The target was D-alanine--poly(phosphoribitol) ligase subunit 2 from Paenibacillus.

Target sequence: MDMKLAENITAIVGRLLRLSEAVDPDTDLALLGLDSMSAVGLVVELEAVFDIAFEDDELLLKHFDTIRKIAAKVEQKRALAG

Starting minibinder sequence: MEIKILRAMYRMLRAFNSELEEEIRESGDRDEALERLRIESEEIIMRFEDAFEGGELDDEKIAELRELARPYFAALDKFFRERR

Here is the predicted structure of the unmutated complex.
Amino acid sequence: MDMKLAENITAIVGRLLRLSEAVDPDTDLALLGLDSMSAVGLVVELEAVFDIAFEDDELLLKHFDTIRKIAAKVEQKRALAG
Amino acid sequence: MEIKILRAMYRMLRAFNSELEEEIRESGDRDEALERLRIESEEIIMRFEDAFEGGELDDEKIAELRELARPYFAALDKFFRERR
Repeated sequence: MDMKLAENITAIVGRLLRLSEAVDPDTDLALLGLDSMSAVGLVVELEAVFDIAFEDDELLLKHFDTIRKIAAKVEQKRALAG
Repeated sequence: MEIKILRAMYRMLRAFNSELEEEIRESGDRDEALERLRIESEEIIMRFEDAFEGGELDDEKIAELRELARPYFAALDKFFRERR
């Protein structure tokens, strides 16, 4: 896991969910309030911040369960951006 | 509100609709609630597509579409959460 990537994603998620403490990469974000409506904002920010484009089948809430999963997906999309 | 948010909602609606169709096909169960949810998603998707094609997305129309989609997103969250 790219540490700078994970730090940026953690900051985005923390601001989005209004969290006051650091988020463990393996914490289930649904327990912290992430739902499909809040995930809309997350997707928009991830695509803008990392200059990537998710495929439609990648926009399911199950792909955003944890910071670790989000970071892995972003790394994958950046590798494919060619 | 931003057009980017609305476009992201549209893309997520399409993803949910595809997942819902797959769940219906895999389950083999003809649940009426699932069929109504699928039909509702198609109508909402068409409403988003019509708005994009209309070319006049002011703040009022954007808010209208967000409110139209909000209860549907909530229903999808409940449905897929129960299947996790």

All structures and outcomes described here were computed predictions, with no support from experiment.

## Round 1: position 9

The binder change M9->R, in helix 1, ranked worse than the starting sequence and was dropped. Methionine had rested against target M37 and V40, whereas arginine reached only V40, and binder I5 also lost its contact with that valine. A charged side chain probably suited this nonpolar patch poorly.

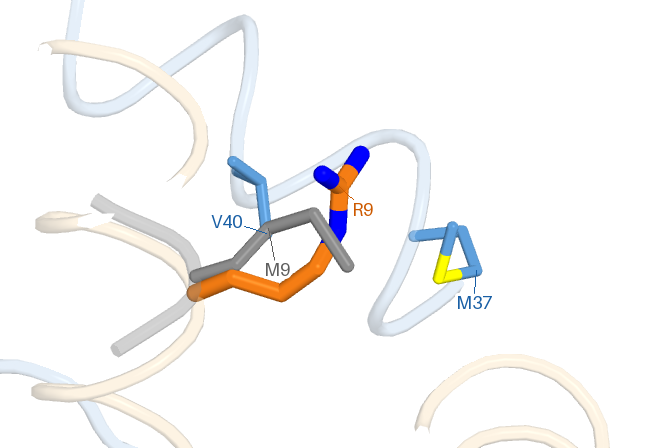
M9->R beside target M37 and V40, with the old side chain in gray, the new one in orange and target residues in blue. In every panel, a dashed line is a polar contact in that particular model; a bond that most other predictions lack is treated as absent in the text.

## Round 2: positions 12, 14, 73 and 81

With M12->K + R14->S + F73->D + R81->M, the modelled interface deteriorated, and the parent sequence was retained. Binder K12 hydrogen-bonded to the backbone of target L59 but gave up methionine's packing against A39 and V40. In helix 3, binder D73 formed hydrogen bonds to target S36 and the M37 backbone, where the phenyl ring had lain. Positions 14 and 81 were peripheral. The binder shifted on the target, and the new hydrogen bonds may not have repaid the loss of nonpolar contact.

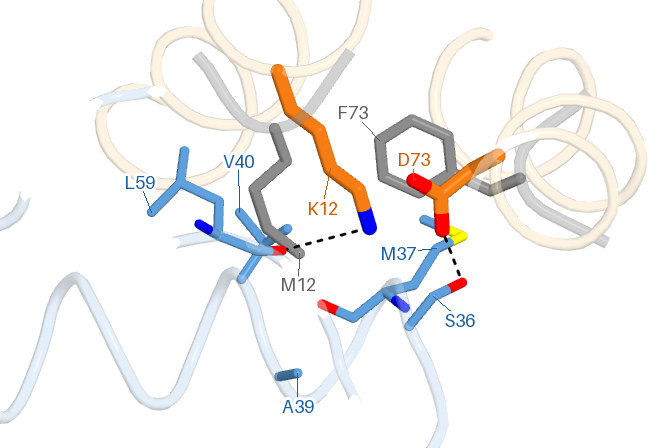
M12->K and F73->D with target S36, M37, A39, V40 and L59.

## Round 3: position 4

K4->A left the ranking about the same and was not kept. In helix 1, lysine had only grazed target V44, while alanine settled against it, and binder R70 gained contact with target M37. The long, charged side chain appeared dispensable at position 4.

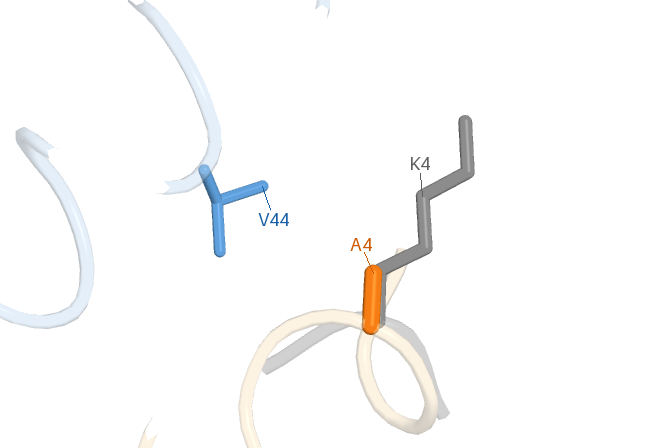
K4->A next to target V44.

## Round 4: positions 11, 15, 81 and 84

R11->N + A15->M + R81->S + R84->N ranked far worse and was discarded. The binder could not be placed reliably, so its new contacts were unknown. In the parent sequence, R11 had formed salt bridges with target E47 and D56, hydrogen-bonded to the F54 backbone and leaned on L59. Binder A15 had touched target L60, binder R84 had paired with target D28 and D65, and position 81 had no lasting contact. Losing the R11 network was a plausible cause, although the four changes could not be separated.

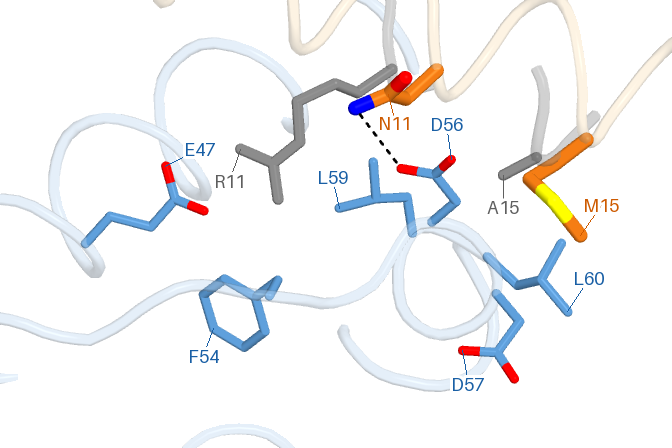
R11->N and A15->M with target E47, F54, D56, L59 and L60.

## Round 5: positions 8 and 16

The modelled interface improved with A8->T + F16->M, and this variant became the parent sequence. Alanine in helix 1 had scarcely reached target V40 and V44, but the branched threonine fitted against both and against V43. Binder M16 kept phenylalanine's contacts with target S36 and L60. Elsewhere, binder M12 and R70 gained contacts, while I5 and R84 lost some. Fuller coverage of the target valines might explain the gain, but neither change was tested alone.

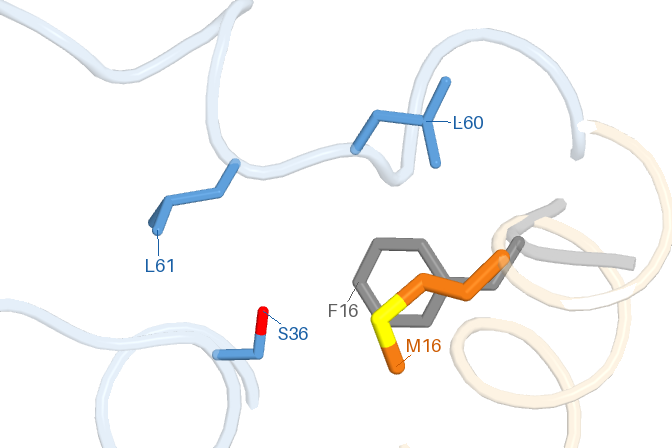
F16->M near target S36, L60 and L61.

## Round 6: positions 12 and 76

M12->F + L76->A was expected to be a stronger binder and was carried forward. Phenylalanine in helix 1 retained target A39, V40 and L59, let go of S36, and added V43 and L60. Its ring thus spanned nonpolar residues from a target helix and a loop. Position 76, in helix 3, had no persistent target contact in either form, making F12 the likelier contributor, though an indirect effect of A76 remained possible.

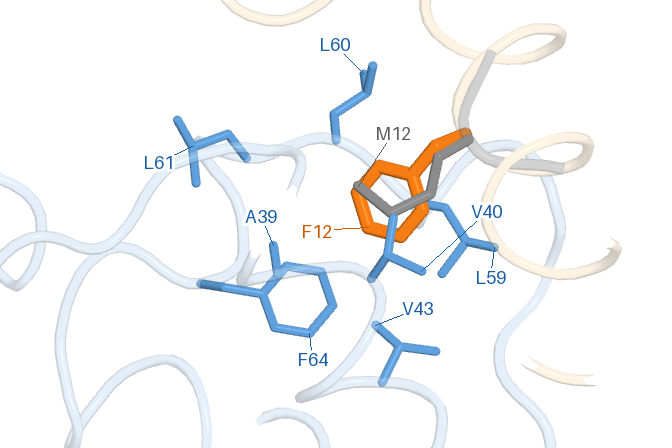
M12->F among target A39, V40, V43, L59, L60, L61 and F64.

## Round 7: positions 12, 16, 70 and 84

F12->M + M16->Q + R70->L + R84->Q ranked about level with the parent sequence, which stayed in place. Methionine at position 12 lost target V43, L59 and L60 while reaching S36, and binder Q16 traded contact with target L60 for a hydrogen bond to S36. Binder L70 still met target M37, and binder Q84 lacked the salt bridge to target D65 that had reappeared in the parent sequence. Other changes may have offset the removal of the ring, but the contacts did not settle this.

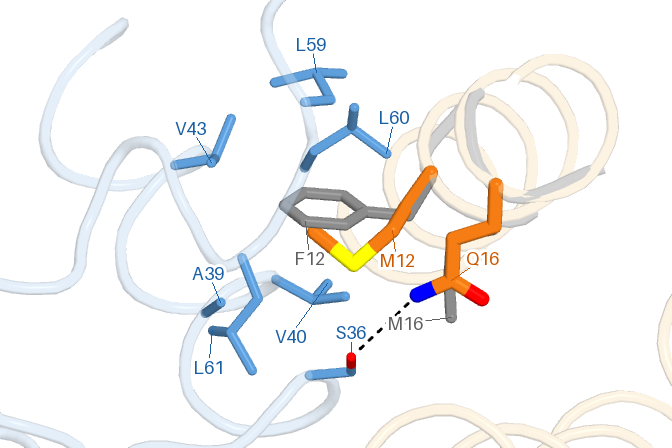
F12->M and M16->Q with target S36, A39, V40, V43, L59 and L60.

## Round 8: positions 73 and 77

F73->L + D77->V made the modelled interface deteriorate sharply and was rejected. In helix 3, binder D77 had hydrogen-bonded to both the side chain and backbone of target S36. Valine could make neither bond and lay against target L61 instead. Binder L73 formed a backbone hydrogen bond to target S36 but lost the ring's packing on S36 and M37. These losses apparently outweighed any relief from removing a negative charge near target D35.

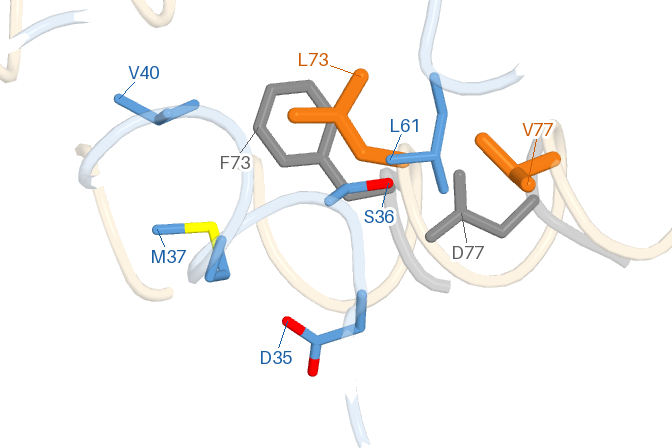
F73->L and D77->V with target D35, S36, M37, V40 and L61.

## Round 9: positions 77 and 84

D77->F + R84->E was expected to be a far weaker binder and was not adopted. Binder F77 touched target D35, S36 and L61 but lacked aspartate's hydrogen bonds, and position 84 lost its salt bridge to target D65. Binder F12 and A15 also came away from target L60. Together with round 8, this suggested that nonpolar bulk could not replace the hydrogen bonds to target S36, although position 77 was never changed alone.

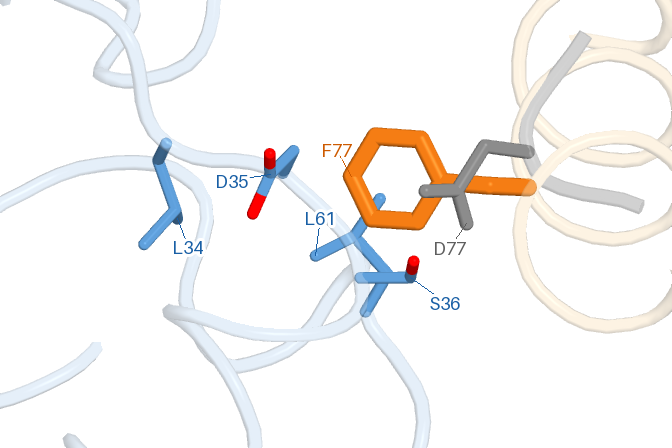
D77->F beside target L34, D35, S36 and L61.

## Round 10: position 3

The ranking was essentially unchanged by I3->L, which was not retained. Neither side chain at this helix 1 position engaged the target steadily, consistent with a neutral exchange of similar residues outside the interface.

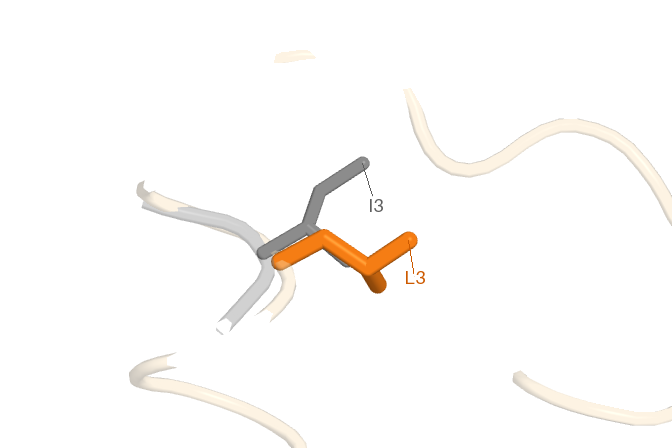
I3->L, with no target residue close enough to be drawn.

## Round 11: position 9

M9->L ranked better and entered the parent sequence. Leucine met the same target residues as methionine, M37 and V40, so its contacts did not explain the gain. Being less flexible, it may have fitted the patch better while keeping the nonpolar character that arginine had lacked. Binder D77 also no longer sat close to the like charge of target D35.

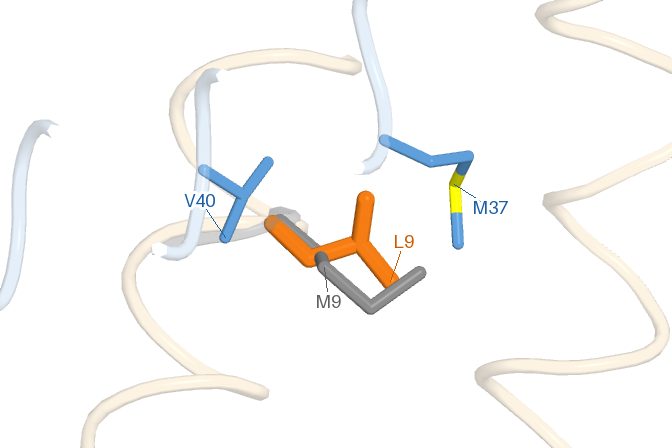
M9->L against target M37 and V40.

## Round 12: positions 4 and 5

With K4->A + I5->V, the modelled interface was about as good as before, and the parent sequence stood. Alanine reduced binder position 4 to a glancing contact with target V44, and position 5 only brushed target V40 and V44 with either residue. This end of helix 1 seemed tolerant of smaller side chains.

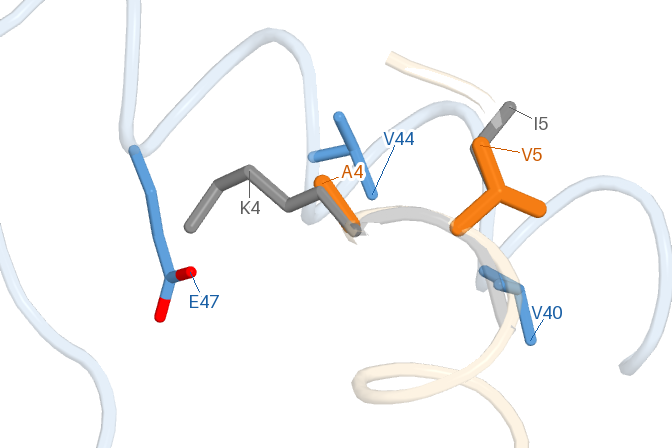
K4->A and I5->V near target V40, V44 and E47.

## Round 13: positions 9 and 11

L9->Y + R11->V ranked far worse and was set aside. Binder Y9 kept the contacts with target M37 and V40. Binder V11 touched target D56 and L59 but lost the salt bridges to E47 and D56 and the hydrogen bond to the F54 backbone. As in round 4, removal of the arginine was the likely cause, though the bulk of tyrosine might have contributed.

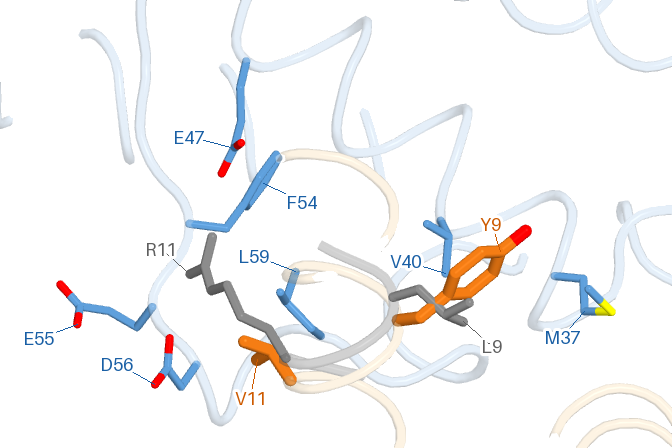
L9->Y and R11->V with target M37, V40, E47, F54, D56 and L59.

## Round 14: position 15

A weaker binder was predicted for A15->V, so alanine was kept. Alanine in helix 1 had contacted target L60, and valine additionally reached D56 and L59. However, binder R11 lost its salt bridge to target E47, and binder M16 lost target L60. The branched side chain probably gained its contacts by crowding its neighbours.

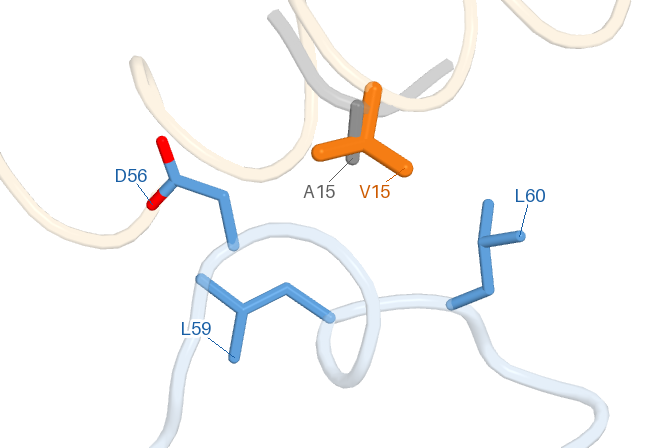
A15->V beside target D56, L59 and L60.

## Round 15: positions 5, 6, 16 and 70

I5->V + L6->I + M16->K + R70->E improved the modelled interface, and all four changes were carried forward. Binder V5 rested on target V44, which isoleucine had only skimmed, while position 6 stayed off the target. Binder K16 and E70 preserved the contacts with target L60 and M37, respectively, presumably through their aliphatic portions. Binder D77 again lay near target D35. These small differences did not clearly account for the gain, and no single change could be credited.

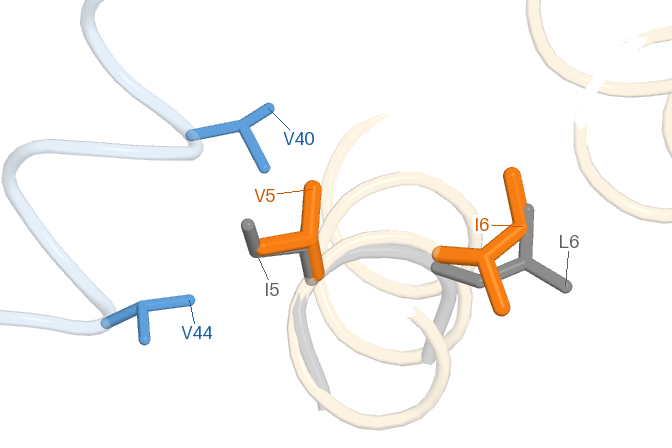
I5->V and L6->I with target V40 and V44.

## Round 16: position 18

S18->K ranked about the same as the parent sequence and was not taken up. Neither serine nor lysine at this helix 1 position held a target contact, so the added charge apparently found no stable partner.

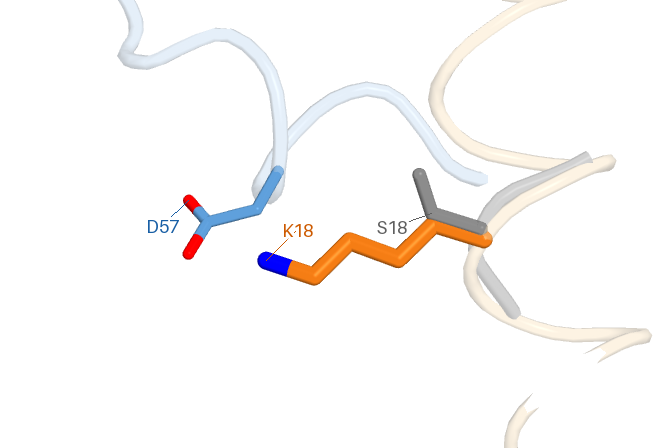
S18->K with target D57.

## Round 17: positions 54 and 84

G54->N + R84->A made no appreciable difference to the ranking and was left out. Binder position 54, in helix 2, and the terminal position 84 had no sustained target contact before or after. The salt bridges of binder R84 had come and gone in earlier models, suggesting that they contributed little.

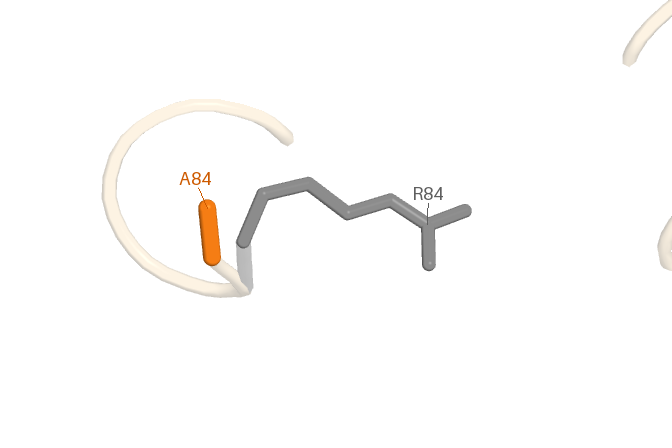
R84->A, with no target residue near enough to be shown.

## Final design

The best design arose in round 15. It ranked far better than the starting sequence, had a confidently predicted interface, and carried I5->V + L6->I + A8->T + M9->L + M12->F + F16->K + R70->E + L76->A.

Final sequence: MEIKVIRTLYRFLRAKNSELEEEIRESGDRDEALERLRIESEEIIMRFEDAFEGGELDDEKIAELRELAEPYFAAADKFFRERR

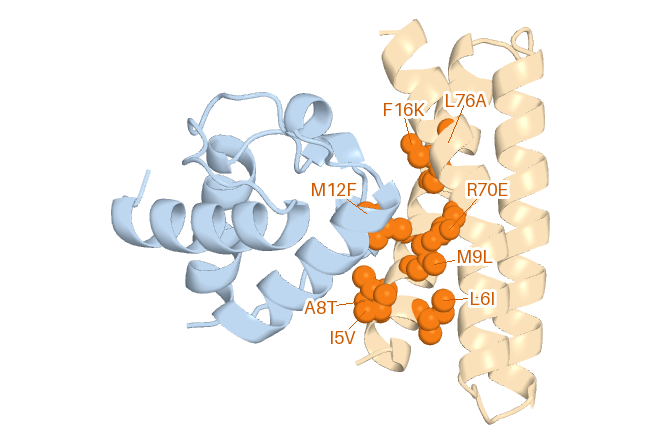
The final complex, with the target in pale blue, the binder in pale orange and side chains that differ from the start as orange spheres.

The predictions favored a largely nonpolar face on binder helix 1, with T8 against target V40, V43 and V44, L9 against target M37 and V40, and F12 reaching from target A39, V40 and V43 to L59 and L60. Of these, only leucine's benefit was shown in isolation. Binder F73 covered target S36 and M37 from helix 3, and binder E19, never varied, paired with target K62.

Two polar anchors appeared to matter most: binder R11, engaging target E47, D56 and the F54 backbone, and binder D77, hydrogen-bonding to target S36. Every variant lacking either ranked far worse, although each carried other changes too. The predictions also favored small alanine over valine at binder position 15 and disfavored variants with charges at 9, or at 12 and 73 together. Binder positions 3, 4, 16, 18, 54, 70 and 84 appeared more tolerant of substitution.